Researcher: Which surface of the cation tolerance protein CutA, from the Parcubacteria group, does this nanobody cover?

Target sequence: MVLIYTTCRDTKEAVNLGTMILKERLASCVNLWPIQTIYHGKNEGELKNELEAVLMIKTMETKIADIEELISKHHSYAIPYIGAIDIRRFNRSYREWMTTVIKQ

Starting nanobody: QVQLVESGGGLVQPGGSLRLSCAASGFAVSELRINWYRQVPGQGLEWVTSIQVDGKTYYADSVKGRFTVSRDNPKSTVSLQMNSLKPEDTGVYYCMAVTIEYKSDPHWGQGTQVTVSS

Predicted complex (target, then binder):
Amino acid sequence: MVLIYTTCRDTKEAVNLGTMILKERLASCVNLWPIQTIYHGKNEGELKNELEAVLMIKTMETKIADIEELISKHHSYAIPYIGAIDIRRFNRSYREWMTTVIKQ
Amino acid sequence: QVQLVESGGGLVQPGGSLRLSCAASGFAVSELRINWYRQVPGQGLEWVTSIQVDGKTYYADSVKGRFTVSRDNPKSTVSLQMNSLKPEDTGVYYCMAVTIEYKSDPHWGQGTQVTVSS
Repeated sequence: MVLIYTTCRDTKEAVNLGTMILKERLASCVNLWPIQTIYHGKNEGELKNELEAVLMIKTMETKIADIEELISKHHSYAIPYIGAIDIRRFNRSYREWMTTVIKQ
Repeated sequence: QVQLVESGGGLVQPGGSLRLSCAASGFAVSELRINWYRQVPGQGLEWVTSIQVDGKTYYADSVKGRFTVSRDNPKSTVSLQMNSLKPEDTGVYYCMAVTIEYKSDPHWGQGTQVTVSS
């Protein structure tokens, strides 16, 4: 059981990517929320501060590669951040539901 | 700033071939993701193909097997080889670039006309 974490340009992109993932039956559910991001700008010593959105994807380990491929193909960034976070366990009833929604 | 100039459009008969070029300046072409789009008469922009920073390529179903995108780092260009052209491929073809800079905005070329007609 994994959570896949990626950041998007805005909530519109997060909704678009999340919807594609669910339509492909690659995940059971996605969560998304706006964030503020601080990152290194182009110039030495420059720090930029901008709004983004998180897309968090509830899925199975076996779907990581397919989701990474889908995000890489459709993401607005040239090099998107995509991380998989291992979940020690989900409660059994939720895990069982996930297996009914995610394609094999 | 990334600047893109498309070239190689023209009039061609059905079944013919064209090679479009997207010349990039202001950024290393090896550090760009390049997408090709086309504006078909009476329709919105249609995504055609992408070449990623790592060299992976993706194609729309309507062009798979007929179109090939490639990158020439020494010439700072991305090329779109279009074979077995059909009248429905007619449109204005645009290249679009996203740089590896974080949260880079899209950069668009001016477009090149492709007309497939007898």

Modeller: It covers a helix carrying the target's Glu69, Ser72 and Lys73, the following loop around Tyr77, and a neighbouring patch with Arg9, Tyr39, Lys42, Glu50 and Glu52. Numbering is sequential along each chain, without an antibody scheme. All structures and outcomes here are computed predictions, untested by experiment.

Researcher: Taking the starting nanobody as the baseline, tell me whether Arg33→Asn/Val53→Thr affects binding.

Modeller: It seems to: predicted binding weakens sharply, with no reliable pose. Arg33 in CDR1 hydrogen-bonds to the target backbone at His75, Ser76 and Tyr77, which asparagine may be too short to reach. Val53 in CDR2 only grazes target Ala78.

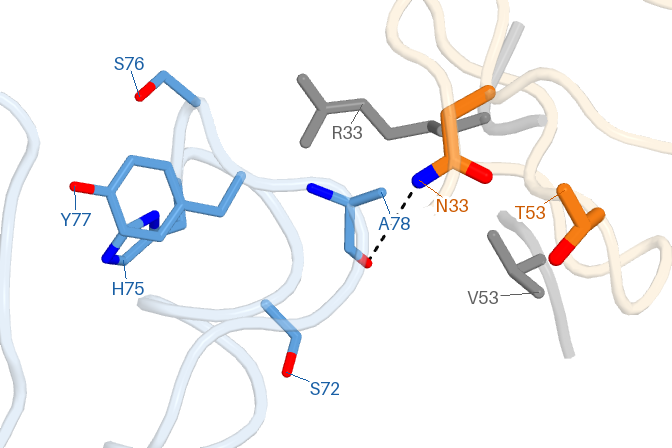
Arg33→Asn/Val53→Thr near His75, Ser76, Tyr77 and Ala78, with old side chains gray, new ones orange and target residues blue. The close-ups each come from a single predicted structure, whose polar contacts are dashed; a bond that most other predictions lack is treated as absent in the text.

Researcher: Does Val98→Phe/Tyr102→Asn/Ser104→Thr damage the interface?

Modeller: Yes, binding likely suffers badly, and the placement becomes uncertain. In CDR3, Tyr102 lies against target Thr37, Tyr39 and Tyr77 and hydrogen-bonds to target Glu52. Asparagine cannot cover that area, though added bulk at binder positions 98 and 104 could also interfere.

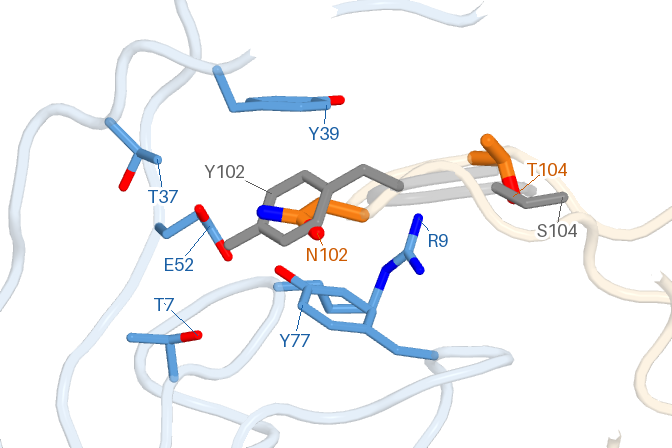
Tyr102→Asn/Ser104→Thr near target Arg9, Tyr39, Glu52 and Tyr77.

Researcher: Would Ile100→Phe/Lys103→Ile bind any differently from the baseline?

Modeller: Yes, far more weakly, by prediction, with no dependable pose. The binder's Lys103 forms a salt bridge with target Glu50, which isoleucine cannot do. Phenylalanine might also crowd target Ile79, which Ile100 touches.

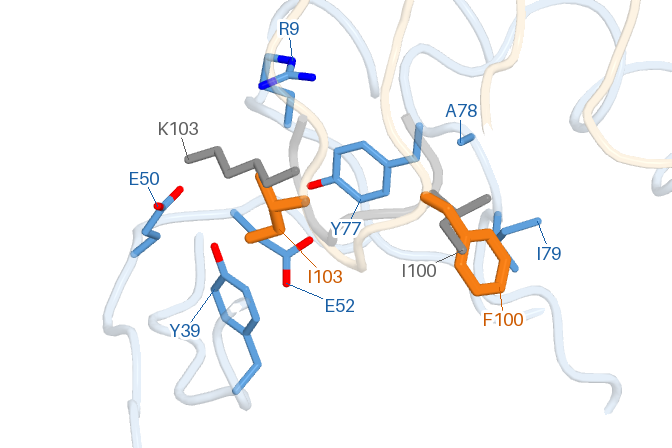
Ile100→Phe/Lys103→Ile near target Glu50, Tyr77 and Ile79.

Researcher: Would the Gln52→Glu/Ser104→Ala/Asp105→Tyr variant hurt the binder's grip?

Modeller: Yes, a steep decline is predicted, and the docking is unresolved. Tyrosine removes the charge that pairs Asp105 with target Arg9. The binder's Gln52 hydrogen-bonds to the backbone of target Ser72, and glutamate has no side-chain donor to offer.

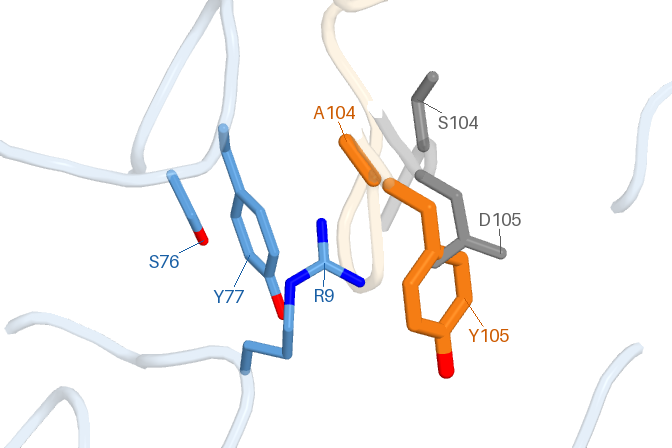
Ser104→Ala/Asp105→Tyr, overlaid on the baseline pose, near target Arg9, Ser76 and Tyr77.

Researcher: If we introduced Ile100→Tyr/Lys103→Tyr, should we expect improvement?

Modeller: No, expect a large decline and no trustworthy pose. Again a ring is placed beside target Ile79 while the charge facing target Glu50 disappears, so the two effects remain entangled.

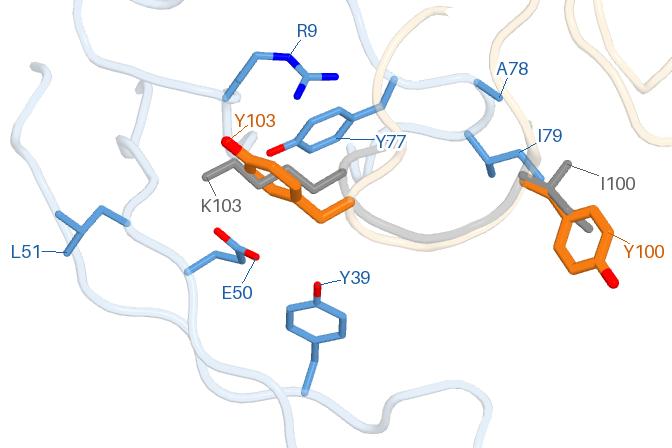
Ile100→Tyr/Lys103→Tyr near target Glu50, Tyr77 and Ile79.

Researcher: Tell me whether Arg33→Pro/Asp105→Asn affects binding.

Modeller: It seems to: modelled binding falls sharply, without a clear pose. Proline cannot donate Arg33's hydrogen bonds to the target loop, and asparagine keeps Asp105's size but loses its charge pairing with target Arg9.

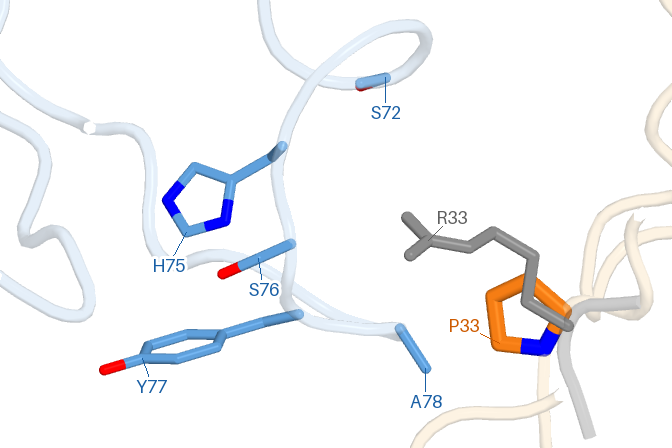
Arg33→Pro, overlaid on the baseline pose, near target His75, Ser76 and Tyr77.

Researcher: Can you tell me whether Gln52→Leu/Lys103→Arg damages the interface?

Modeller: No, it likely benefits binding, and this becomes the baseline. Arg103 keeps the salt bridge to target Glu50 and adds contacts with target Tyr39 and Glu52, plus hydrogen bonds to the target's Tyr77 and Arg9 backbone. Its broad guanidinium group may offset sitting near that arginine's like charge.

The binder's Leu52 rests against target Ser72 in place of a hydrogen bond, while Arg33 shifts its bonding from the backbone of target Ser76 and Tyr77 to that of Ser72 and Lys73. Neither mutation can be credited alone.

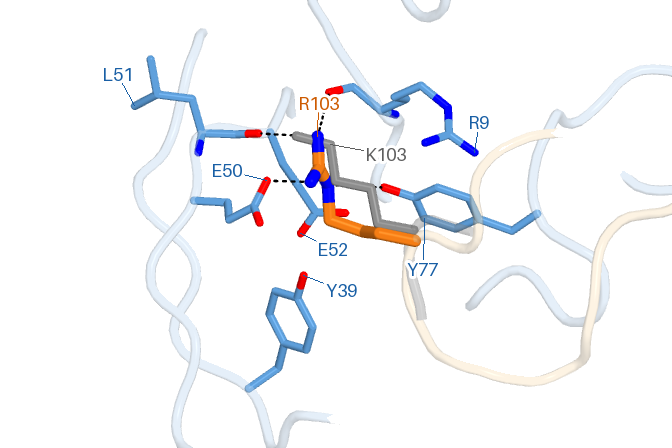
Lys103→Arg near target Arg9, Tyr39, Glu50, Glu52 and Tyr77.

Researcher: Would Tyr58→Lys/Tyr102→Met/Arg103→Val bind any differently from that baseline?

Modeller: Yes, much more weakly in the prediction, which settles on no pose. Valine cannot reproduce Arg103's polar network, and methionine lacks Tyr102's hydroxyl. In CDR2, Tyr58 lies against target Glu69 and Lys73, and the latter could repel a lysine.

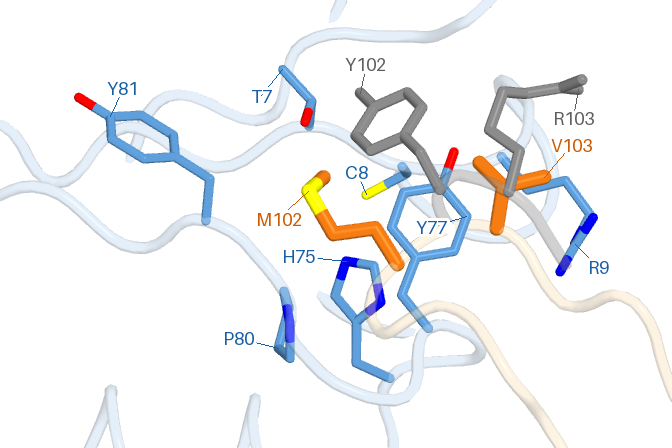
Tyr102→Met/Arg103→Val, overlaid on the baseline pose, near target Arg9, His75 and Tyr77.

Researcher: Would the Arg33→Ser/Tyr58→His/Arg103→His variant hurt the grip?

Modeller: Yes, predicted binding drops heavily, leaving the placement in doubt. Both binder arginines give way to shorter, largely uncharged residues, which probably cannot reach the end of the target helix or pair with target Glu50. Histidine also offers target Lys73 a smaller ring.

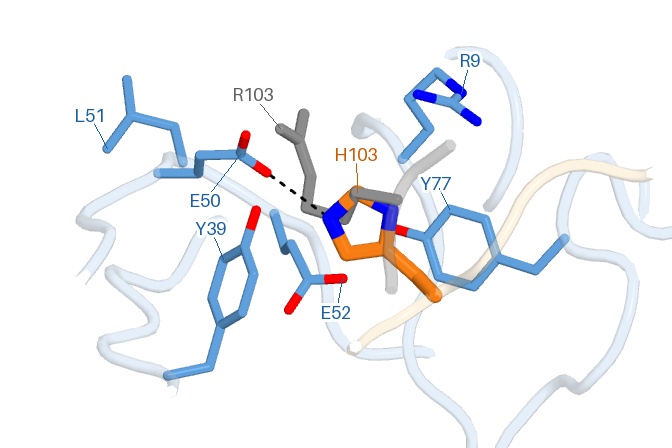
Arg103→His near target Arg9, Tyr39, Glu50 and Tyr77.

Researcher: If we introduced Arg33→Tyr/Tyr102→Gly, should we expect improvement?

Modeller: No, expect a severe decline, with no credible pose. Glycine removes the ring resting on target Tyr39 and Tyr77. Tyrosine's single hydroxyl is unlikely to replace Arg33's bonds to the backbone of target Ser72, Lys73 and His75.

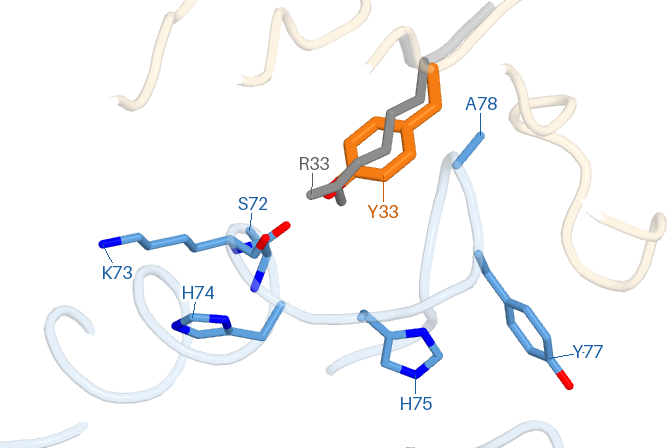
Arg33→Tyr, overlaid on the baseline pose, near target Ser72, Lys73 and His75.

Researcher: Tell me whether Arg33→Lys/Ile34→Val/Tyr58→Phe affects binding.

Modeller: It seems to: predicted binding improves, and all three carry forward. Lys33 keeps the same backbone hydrogen bonds, suggesting that a long, positive donor suits the carbonyls at the end of the target helix. Phe58 still touches target Glu69 and Lys73, so the lost hydrogen bond to Glu69 looks dispensable. Binder position 34 has no stable target contact either way. The contacts don't explain the gain.

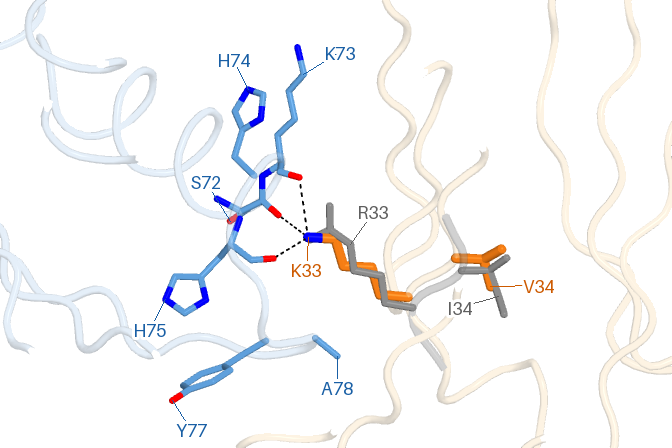
Arg33→Lys/Ile34→Val near target Ser72, Lys73, His75 and Ala78.

Researcher: Does Lys56→Arg/Ile100→Thr/Glu101→Asp damage the interface?

Modeller: No, it likely benefits binding, and becomes the new baseline. In CDR2, Lys56 pairs with target Glu69, whereas Arg56 pairs with target Glu68 and also hydrogen-bonds to target Ser72. Asp101 forms a salt bridge with target Lys42, which Glu101 only brushes in the preceding baseline. Thr100 keeps the contact with target Ile79. The added polar links plausibly help, though none is isolated.

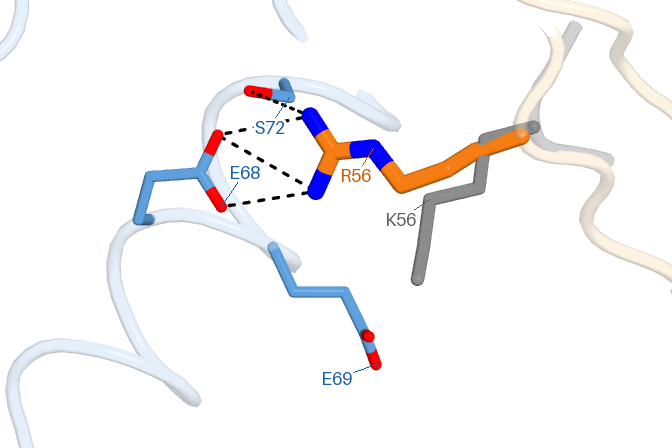
Lys56→Arg near target Glu68, Glu69 and Ser72.

Researcher: Would Lys33→Gly/Phe58→Arg/Thr99→Trp bind any differently?

Modeller: Yes, it is predicted to bind far more weakly, in no well-defined orientation. Glycine removes Lys33's bonds to the target backbone, and arginine puts a positive charge near target Lys73. Tryptophan adds considerable bulk where Thr99 only skims target Ala78.

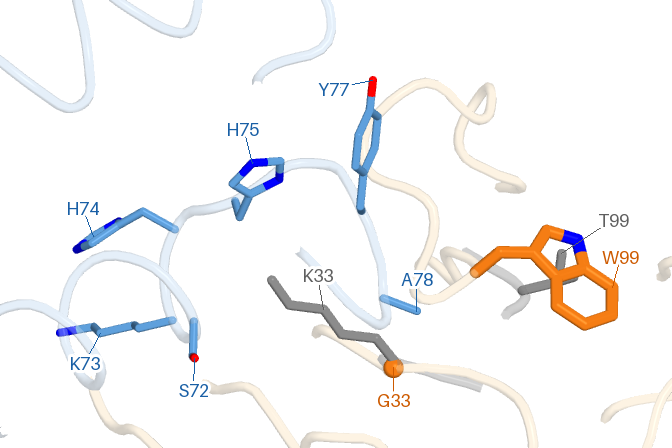
Lys33→Gly/Thr99→Trp, overlaid on the baseline pose, near target Ser72, His75 and Ala78.

Researcher: Would the Phe58→Glu/Tyr102→Lys/Arg103→Tyr variant hurt the grip?

Modeller: Yes, a major loss is expected, and no convincing pose emerges. Glutamate could be repelled by target Glu69. In CDR3, a ring and a positive charge effectively trade places, probably disrupting both the fit against target Tyr39 and the salt bridge to target Glu50.

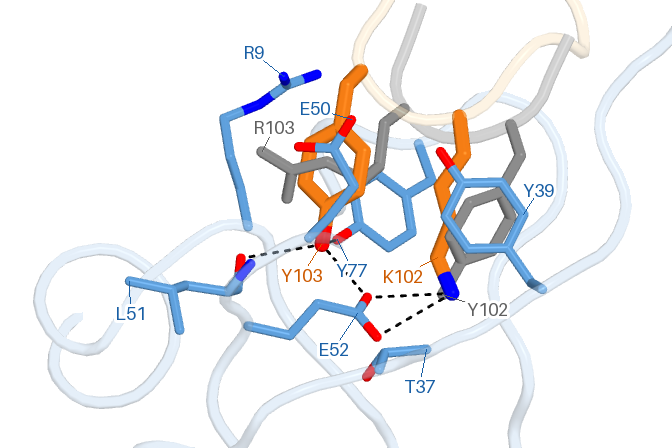
Tyr102→Lys/Arg103→Tyr near target Tyr39, Glu50, Glu52 and Tyr77.

Researcher: If we introduced Ala28→Pro/Asp101→Glu, should we expect improvement?

Modeller: No, expect no meaningful change, so the baseline stays. Binder position 28 in CDR1 makes no lasting target contact with either residue. Glu101 keeps the salt bridge to target Lys42, suggesting that either acid serves here.

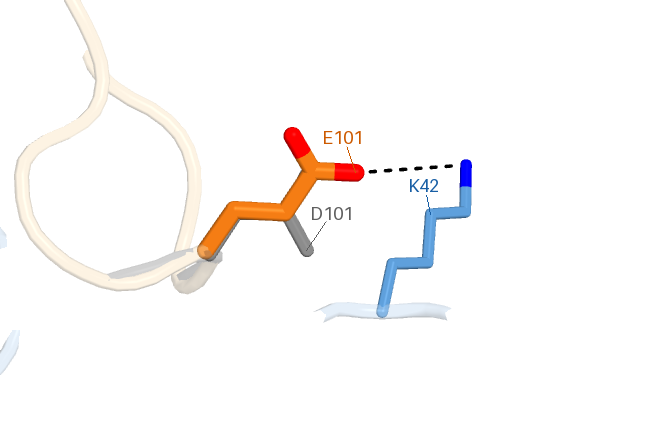
Asp101→Glu near target Lys42.

Researcher: Tell me whether Phe58→Val/Val98→Asp affects binding.

Modeller: It seems to: computed binding weakens greatly, and the pose is unreliable. Valine removes the ring lying against target Glu69 and Lys73. Val98 only lightly touches target Ser76, Tyr77 and Ala78, but an aspartate there could be partly buried without a charged partner.

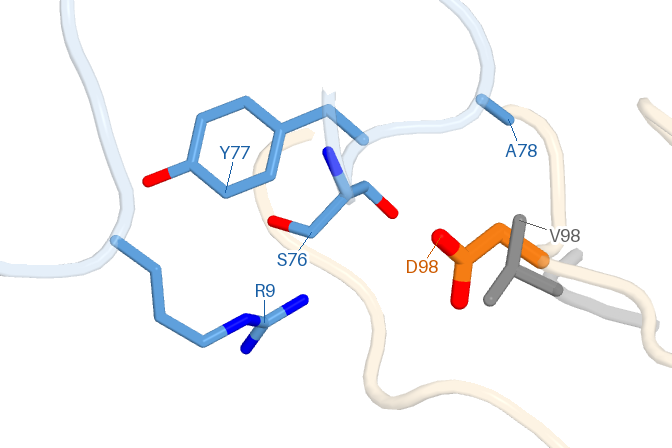
Val98→Asp near target Arg9, Ser76, Tyr77 and Ala78.

Researcher: Does Leu52→Phe/Thr99→Ile/Asp101→Ser damage the interface?

Modeller: Yes, binding likely suffers greatly, with no secure placement. Serine gives up the charge facing target Lys42, and phenylalanine may be too large where Leu52 meets target Ser72. Isoleucine's effect near target Ala78 is unclear.

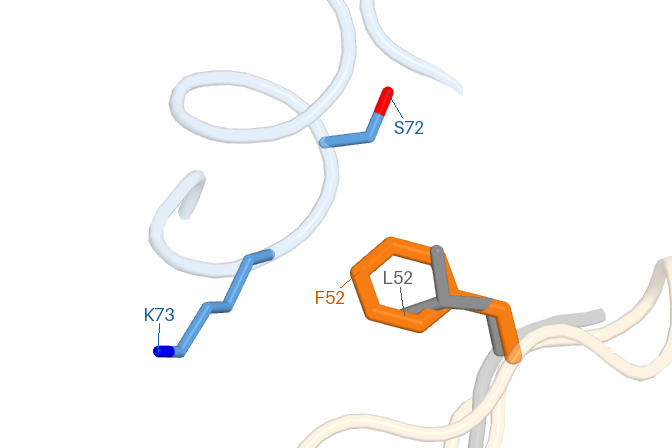
Leu52→Phe, overlaid on the baseline pose, near target Ser72 and Lys73.

Researcher: Would Arg56→Asn/Phe58→Leu bind any differently from the baseline?

Modeller: Yes, far more weakly, by prediction. Asn56 makes no persistent contact, losing the links to target Glu68 and Ser72. Leu58 touches target Lys73 but no longer Glu69, and the binder's Leu52 also loses contact with target Ser72. Together these suggest that CDR2 loosens its hold on the helix.

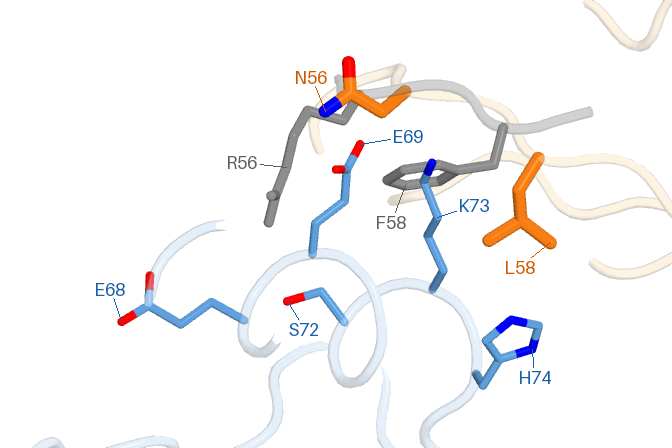
Arg56→Asn/Phe58→Leu near target Glu68, Glu69, Ser72 and Lys73.

Researcher: Which design comes out best overall?

Modeller: The one carrying Arg33→Lys/Ile34→Val/Gln52→Leu/Lys56→Arg/Tyr58→Phe/Ile100→Thr/Glu101→Asp/Lys103→Arg. It is predicted to bind far better than the starting nanobody, with a confidently modelled interface.

Final nanobody: QVQLVESGGGLVQPGGSLRLSCAASGFAVSELKVNWYRQVPGQGLEWVTSILVDGRTFYADSVKGRFTVSRDNPKSTVSLQMNSLKPEDTGVYYCMAVTTDYRSDPHWGQGTQVTVSS

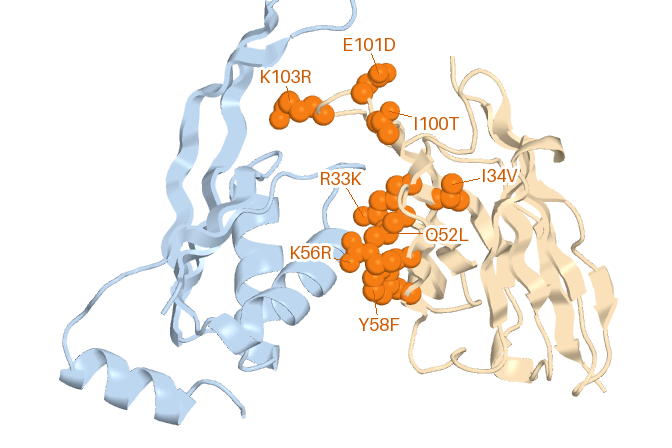
The whole final complex, with the target pale blue, the binder pale orange and side chains that differ from the start as orange spheres.

Researcher: So what does this target want from a binder?

Modeller: Along the helix, the predictions favor lysine or arginine at binder position 33, donating hydrogen bonds to the target backbone, and Arg56 reaching target Glu68 and Ser72. They favor leucine at binder position 52 and a phenylalanine or tyrosine ring at 58, which joins the framework's Trp47 against target Lys73.

In CDR3, they favor Tyr102 against target Tyr39, Glu52 and Tyr77, and a long positive residue at 103, arginine in the best design, paired with target Glu50. Acids at binder positions 101 and 105 meet target Lys42 and Arg9, respectively, and Ser104's backbone also bonds to that arginine.

They argue against shortening or neutralizing those charged side chains, removing the rings at binder positions 58 and 102, or adding bulky aromatics at 52 and 98 to 100. Since every variant changes several residues, these preferences are inferences from combinations.